The target is the S-layer protein C-terminal domain-containing protein of Lactobacillus delbrueckii.

Target sequence: MSADGRYITVMHSSAVYGKNLKKTTSSVAEGKKILTFGRTTIKNKKYYQTGYNSFISASNVDGTTRTLKKNAYVYKKSKGKAVRYKNSVLKQNSQQQTYGSAVSIKGKKYYIIGVGKYVAKSDFKQNANKLIAVRNAGPLRTCILVFL

Starting binder sequence: MIEEIEKYLDEVERFAKKYEFSKNEEIRMIARFILRVIKLLRNLLEKFKRGEADEEDVEMFFQYFPEYVKGLIEMIKELSQ

In silico complex, binder last:
Amino acid sequence: MSADGRYITVMHSSAVYGKNLKKTTSSVAEGKKILTFGRTTIKNKKYYQTGYNSFISASNVDGTTRTLKKNAYVYKKSKGKAVRYKNSVLKQNSQQQTYGSAVSIKGKKYYIIGVGKYVAKSDFKQNANKLIAVRNAGPLRTCILVFL
Amino acid sequence: MIEEIEKYLDEVERFAKKYEFSKNEEIRMIARFILRVIKLLRNLLEKFKRGEADEEDVEMFFQYFPEYVKGLIEMIKELSQ
């Protein structure tokens, strides 16, 4: 279990898992700041411990790395519609953290990339992130392969 | 204020240490979890004293800690009956 506690923002609505990783009836809303007692790996999945016997998926907090297949606009949600957030553009082939499953805004699917910030799911490559992590293609990924 | 926080941490630590080696697995695990949280809070407090802590983190931890730990202490008391 991680030695470092963190007060973090939950980026995507998160089910709370209890003893033996059984899903409880509790959830943590998107945008909530909560106390965590560290990150741990259980059955090859990463979680944040939010209490003695309560956990949320780390993907809803740290996110999952995804690669853009084209230049992409960033949107915010305004009155139920996706509206472009300033003039920001994320470049093709760049990596972006996405949090949890895609959400629907007016029938179109978006990934959450930050609190109140969305990018169309269709702007991301399919399946590339798993291979990149395995291949250790970046400087930090070298650590995964070297430390055996 | 820092002295009052440290006194509170000491009191909670003393309570949790009474159960650290409990034969009841659930009580033991809760007590050890409390001791880990106290260690994290002492580390944060030491950083705060050195001017190295994010003030928002300090405030949020010390707003939430007493109520959360109170719940854990009640769990130990209920399990000990």

All structures and binding outcomes here are computed predictions, not assay results.

The first step changes the binder's arginine 36 to lysine and phenylalanine 61 to tyrosine. Arg36, on helix 2, hydrogen-bonds to the backbone of target Phe37, while Phe61, on helix 3, rests against target Gly5, Arg6 and Leu35. The pair is a predicted upgrade to binding and becomes the current lead. Lys36 keeps the backbone bond and adds one to target Gln49. Tyr61 packs against target Arg6, Tyr7 and Leu35 and bonds to the backbone of Arg6 and Thr36. Its hydroxyl plausibly suits a site with exposed backbone, though either edit could supply the gain.

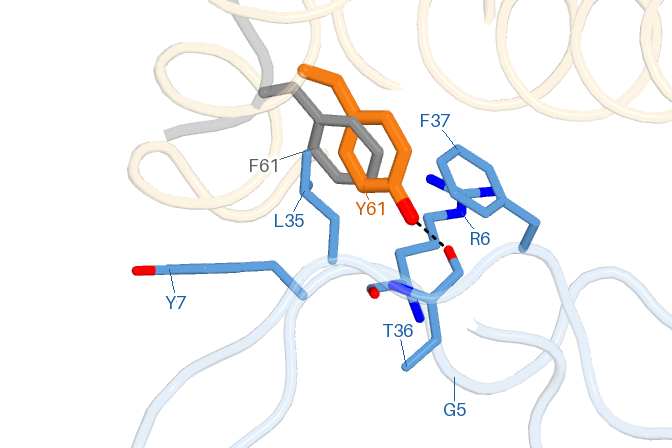
Binder phenylalanine 61 to tyrosine near target Arg6, Tyr7, Leu35 and Thr36, with the old side chain gray, the new one orange and target residues blue. In every panel, a dashed line is a polar contact in that particular model; the text goes by what most predictions agree on, which may be fewer bonds.

Next come phenylalanine 33 to tryptophan and tyrosine 64 to glutamate. Phe33, on helix 2, lies against target Phe37, Gln49, Gly51 and Tyr52; Tyr64, on helix 3, touches target Leu35. Once these edits are made, the predicted interaction is undermined, and no reliable pose emerges. The larger ring may fit poorly, and a charge is an unlikely partner for leucine.

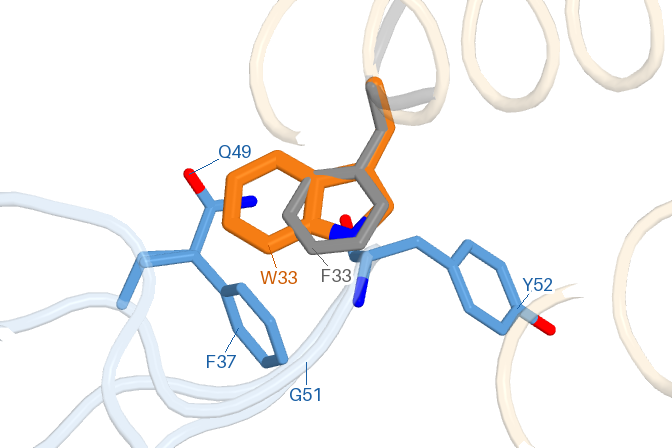
Binder phenylalanine 33 to tryptophan, overlaid beside target Phe37, Gln49, Gly51 and Tyr52.

Glutamate 25 to glutamine is paired with tyrosine 68 to tryptophan. Glu25 grazes target Lys19, and Tyr68, on helix 3, contacts target Phe37. The computed outcome is a destabilized complex with uncertain geometry. Extra bulk beside Phe37 or the lost negative charge could be responsible.

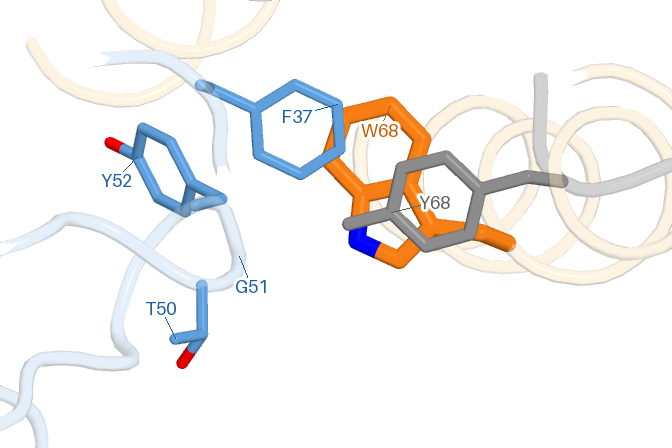
Binder tyrosine 68 to tryptophan, with target Phe37, Gly51 and Tyr52.

The following step changes leucine 40 to isoleucine and isoleucine 76 to valine. Leu40, on helix 2, touches target Phe37; Ile76 makes no lasting target contact. This binder is predicted to engage more tightly and becomes the current lead. Ile40 still meets Phe37, Val76 stays off the interface, and binder Tyr68 regains a starting hydrogen bond to the backbone of target Tyr52. A subtle adjustment in packing may explain this.

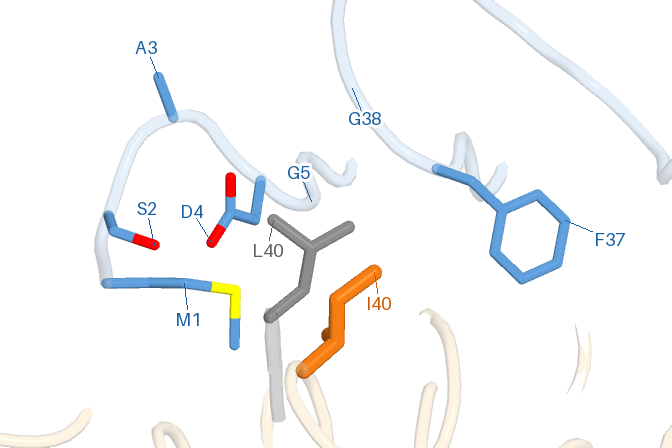
Binder leucine 40 to isoleucine, with target Asp4, Gly5 and Phe37.

Phenylalanine 33 to tryptophan and tyrosine 64 to glutamate are now applied to this lead, where the old rings again meet the target's Phe37 to Tyr52 patch and Leu35, respectively. Predicted binding gets much worse, with no dependable pose. As before, disturbing these aromatic contacts is the likely cause.

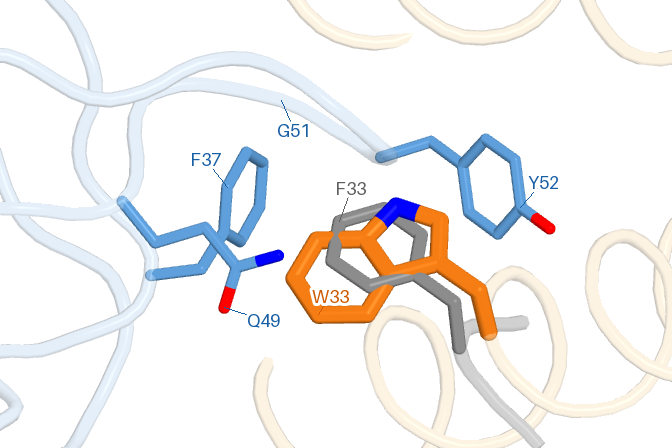
Binder phenylalanine 33 to tryptophan, with target Phe37, Gln49, Gly51 and Tyr52.

Another step combines phenylalanine 33 to tryptophan with tyrosine 68 to alanine. Both old rings touch target Phe37, and Tyr68 also bonds to the target's Tyr52 backbone. This is a large predicted downgrade, and the binder cannot be placed with confidence. Alanine offers neither ring nor hydroxyl, losses that tryptophan nearby apparently cannot offset.

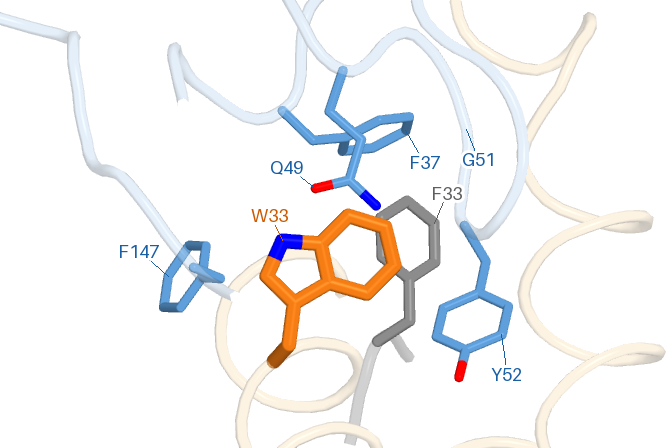
Binder phenylalanine 33 to tryptophan, with target Phe37, Gln49, Tyr52 and Phe147.

Helix 2 then receives methionine 29 to asparagine and phenylalanine 48 to tyrosine. Neither old residue holds a steady target contact in the current lead. With these edits, the modelled interaction is strengthened, and both are carried forward. Asn29 settles against target Tyr52, while Tyr48 remains out of contact. A small polar side chain may suit this loop tyrosine, although an indirect contribution from Tyr48 is possible.

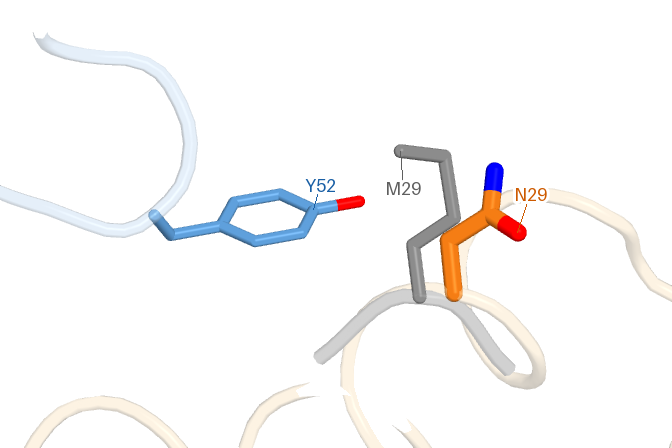
Binder methionine 29 to asparagine, with target Tyr52.

Helix 3 is edited with tyrosine 61 to leucine and tyrosine 64 to arginine. Tyr61 now touches target Ser2, Asp4 and Leu35 and hydrogen-bonds to Asp4; Tyr64 covers target Leu35 and Phe37. The computed outcome is a severely destabilized complex. The binder shifts, and neither replacement keeps a steady contact. Binder Asp57 gains a bond to target Tyr7, but the rearrangement seemingly cannot replace the rings around Leu35.

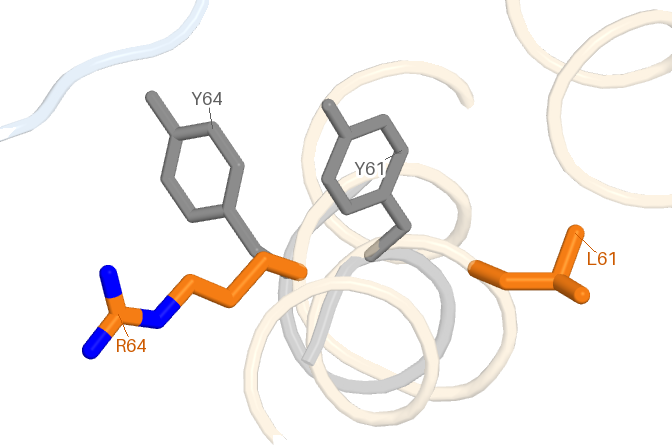
Binder tyrosine 61 to leucine and tyrosine 64 to arginine, overlaid with no target residue near enough to draw.

The next edits are phenylalanine 33 to aspartate and aspartate 57 to phenylalanine. Phe33 contacts target Phe37, Gln49 and Tyr52, whereas Asp57, on helix 3, only brushes target Ser2. The variant is expected to bind far less tightly and has no convincing pose. Placing a short, charged group between aromatic rings is probably costly, though Phe57 may contribute.

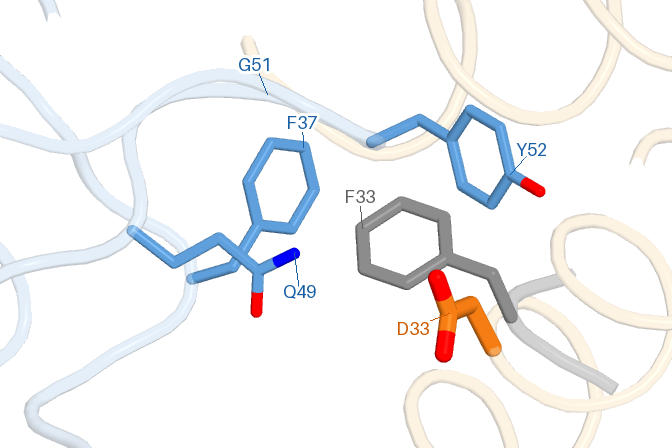
Binder phenylalanine 33 to aspartate, overlaid beside target Phe37, Gln49, Gly51 and Tyr52.

Glutamate 26 to alanine accompanies isoleucine 30 to leucine. Both sit on helix 2 by target Tyr52, which Glu26 skims and Ile30 leans on. Here predicted binding gets much worse, and the pose is unresolved. Leucine is as hydrophobic as isoleucine but branches differently, so shape may matter, as may the loss of Glu26.

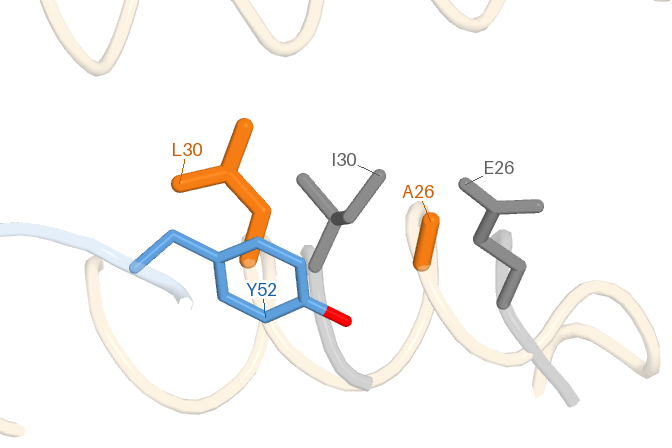
Binder isoleucine 30 to leucine and glutamate 26 to alanine, overlaid beside target Tyr52.

A further step changes lysine 39 to arginine and aspartate 57 to leucine. Lys39, on helix 2, has no stable target partner, and Asp57 lightly touches target Ser2. Together they are a predicted upgrade and give the new current lead. Arg39 remains unengaged, while Leu57 packs against Ser2. Binder Tyr61 trades its packing on target Asp4 for Arg6 but keeps the Asp4 hydrogen bond. Leucine may help by adding contact and removing a negative charge near Asp4, though it is not tested alone.

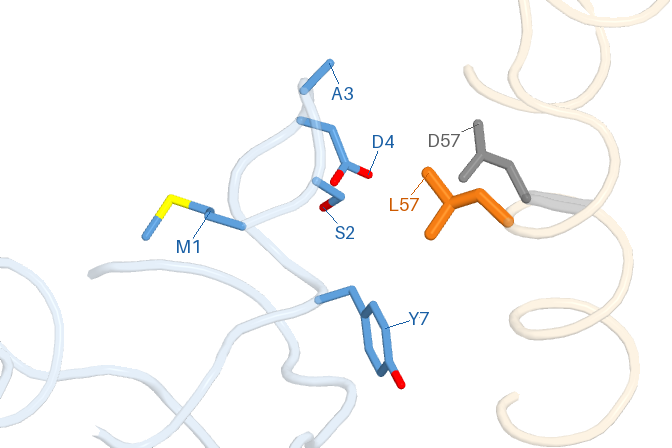
Binder aspartate 57 to leucine, with target Ser2, Asp4 and Tyr7.

Phenylalanine 33 to tryptophan is next joined by methionine 60 to alanine. Phe33 sits on target Phe37, Gln49 and Tyr52, and Met60, on helix 3, on target Tyr7. Once both are replaced, the predicted interaction is badly undermined. Trp33 keeps the old partners and adds target Gly51, but Ala60 merely grazes target Leu35. The binder moves, and its Lys36, Ile40 and Leu57 lose hold of target Gln49, Arg6 and Ser2, respectively. Alanine is probably too short to reach Tyr7.

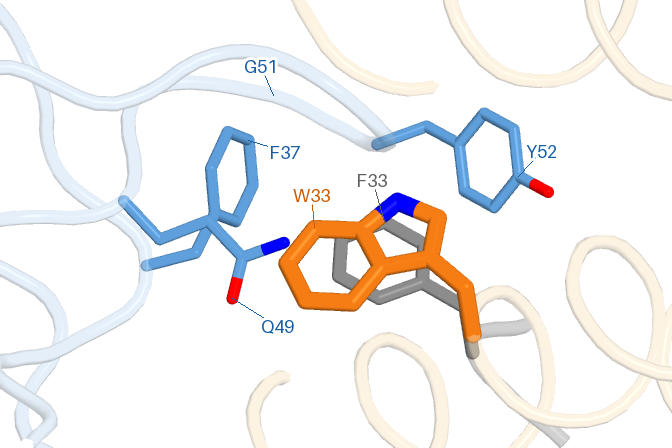
Binder phenylalanine 33 to tryptophan, with target Phe37, Gln49, Gly51 and Tyr52.

Isoleucine 30 to methionine is then tried with methionine 60 to alanine, replacing side chains that touch target Tyr52 and Tyr7, respectively. The result is a large computed loss of complex stability. In a displaced pose, Met30 touches Tyr52 and forms a backbone hydrogen bond with it, while Ala60 meets target Leu35. Binder Tyr61 loses its bond to target Asp4, and Leu57 leaves target Ser2. Gains along helix 2 apparently cannot repay these losses on helix 3.

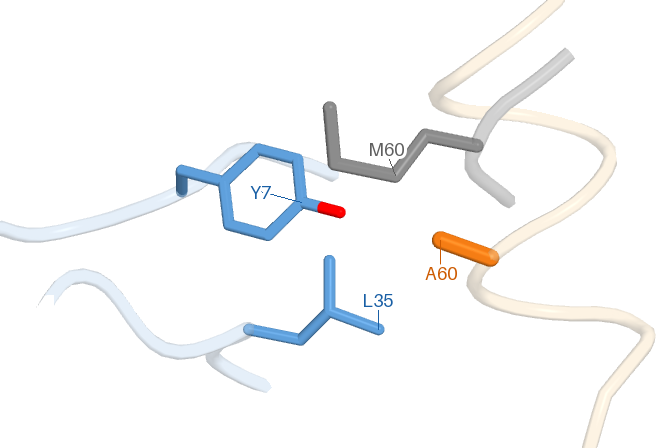
Binder methionine 60 to alanine, with target Tyr7 and Leu35.

The next step pairs phenylalanine 33 to tryptophan with glycine 71 to alanine. Phe33 has its usual partners, and Gly71, on helix 3, has no steady ones. This binder is modelled to engage far less tightly. Trp33 again adds target Gly51 and Ala71 makes no lasting contact, but the pose slips, breaking the binder's links to target Gln49 through Lys36, Ser2 through Leu57 and Asp4 through Tyr61. The larger ring may lever the helices out of place.

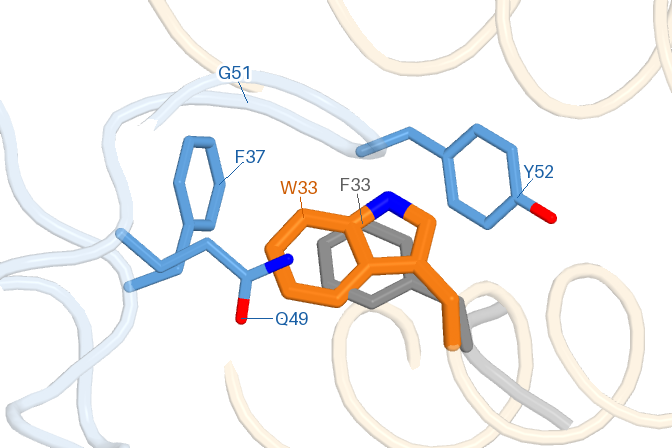
Binder phenylalanine 33 to tryptophan, with target Phe37, Gln49, Gly51 and Tyr52.

Phenylalanine 33 to tryptophan is also combined with glutamate 78 to lysine, a helix 3 position that, unlike Phe33, lies off the interface. Predicted binding worsens sharply. Trp33 touches target Phe37, Gly51 and Tyr52, Lys78 stays unengaged, and the same links break as the binder shifts. This repetition casts suspicion on tryptophan, although it is never tested by itself.

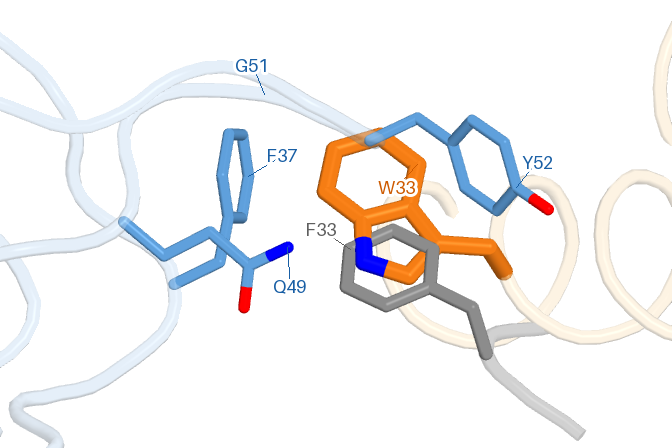
Binder phenylalanine 33 to tryptophan, with target Phe37, Gln49, Gly51 and Tyr52.

Isoleucine 30 to methionine and phenylalanine 33 to tryptophan together alter neighbours that share target Tyr52. They amount to a major predicted downgrade. Both replacements still touch Tyr52, but the binder repositions, bringing its Glu55, Glu56 and Glu59 to target Tyr7 while Asn29, Lys36 and Leu57 lose their contacts. Local packing thus seems insufficient when the wider fit changes.

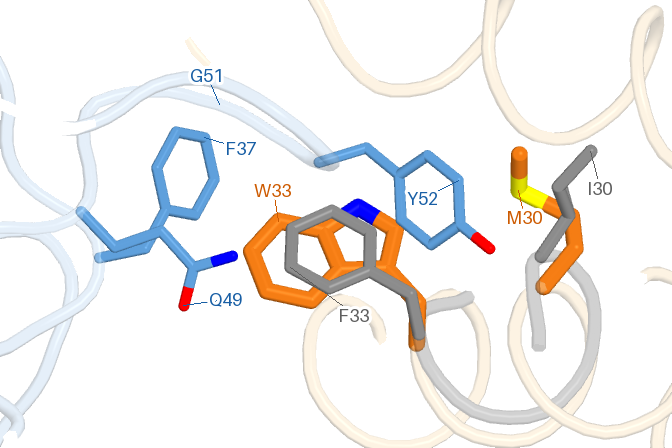
Binder phenylalanine 33 to tryptophan and isoleucine 30 to methionine, with target Phe37, Gln49, Gly51 and Tyr52.

Asparagine 29 to aspartate is tried with phenylalanine 33 to tryptophan, again where both old residues touch target Tyr52. With these edits, the computed interaction is greatly weakened, and no trustworthy pose remains. A charge beside Tyr52 may compound the difficulty of fitting tryptophan.

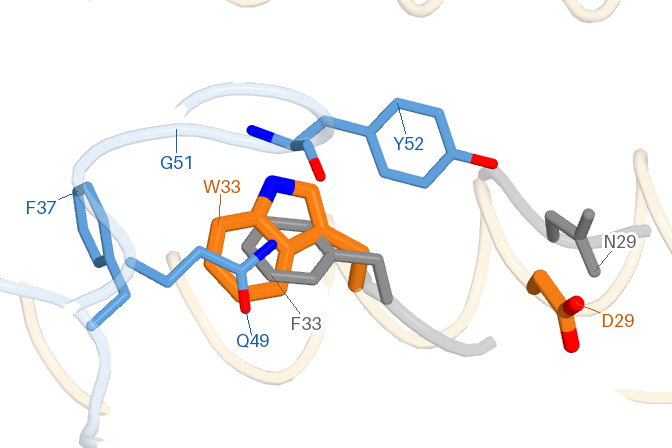
Binder phenylalanine 33 to tryptophan and asparagine 29 to aspartate, with target Phe37, Gln49, Gly51 and Tyr52.

Methionine 60 to glutamine is paired with tyrosine 61 to phenylalanine. Met60 touches target Tyr7; Tyr61 bonds to target Asp4 and lies against Arg6 and Leu35. The predicted outcome is a much less stable complex. Gln60 contacts Tyr7 and Leu35, but Phe61 only brushes Leu35. The missing hydroxyl may leave that ring unanchored, and polar glutamine may be a poorer partner for Tyr7.

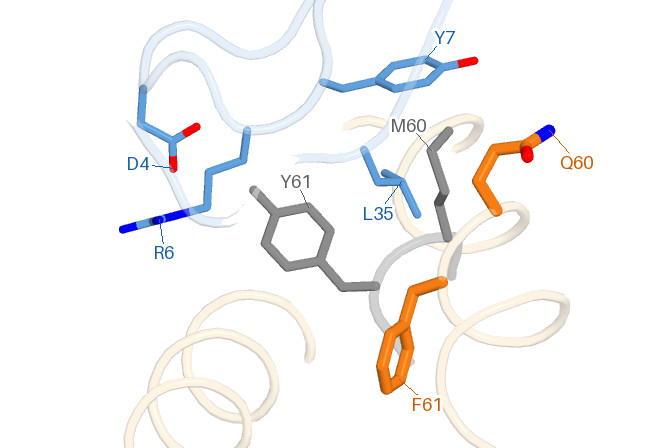
Binder tyrosine 61 to phenylalanine and methionine 60 to glutamine, with target Asp4, Arg6, Tyr7 and Leu35.

The best design overall is the lead formed by lysine 39 to arginine and aspartate 57 to leucine, which also carries Asn29, Lys36, Ile40, Tyr48, Tyr61 and Val76. It is predicted to bind far better than the starting design, with a confidently modelled interface.

Final binder sequence: MIEEIEKYLDEVERFAKKYEFSKNEEIRNIARFILKVIRILRNLLEKYKRGEADEELVEMYFQYFPEYVKGLIEMVKELSQ

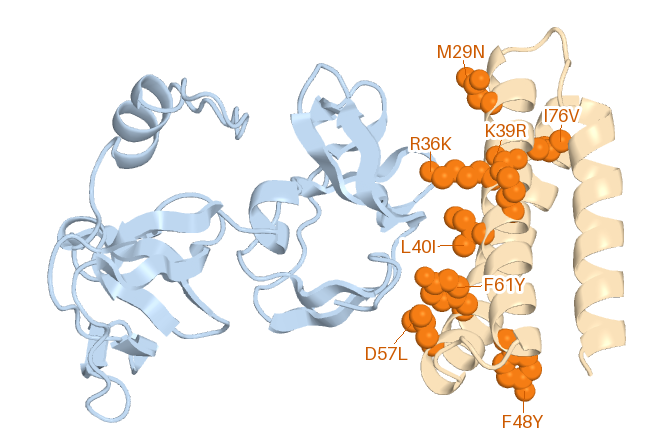
The final complex, with the target pale blue, the binder pale orange and side chains that differ from the start as orange spheres.

The predictions favor a binder that covers the target's strand residues Leu35 and Phe37 with aromatic and hydrophobic side chains, supplied here by Phe33, Val37, Tyr61, Tyr64, Phe65 and Tyr68. Hydrogen bonds border this patch, from binder Lys36 to target Gln49, Tyr61 to Asp4, and Tyr68 to the Tyr52 backbone. Uncharged side chains complete the fit, with binder Asn29 and Ile30 on target Tyr52, Ile40 on Arg6, Leu57 on Ser2 and Met60 on Tyr7.

Because the edits come in pairs, individual preferences remain inferences. The predictions nonetheless argue for keeping phenylalanine at binder position 33, isoleucine at 30, methionine at 60 and tyrosine at 61, 64 and 68. They disfavor tryptophan at 33 or 68, charged replacements at 29, 33 or 64, alanine at 60 or 68, and removal of the hydroxyl at 61.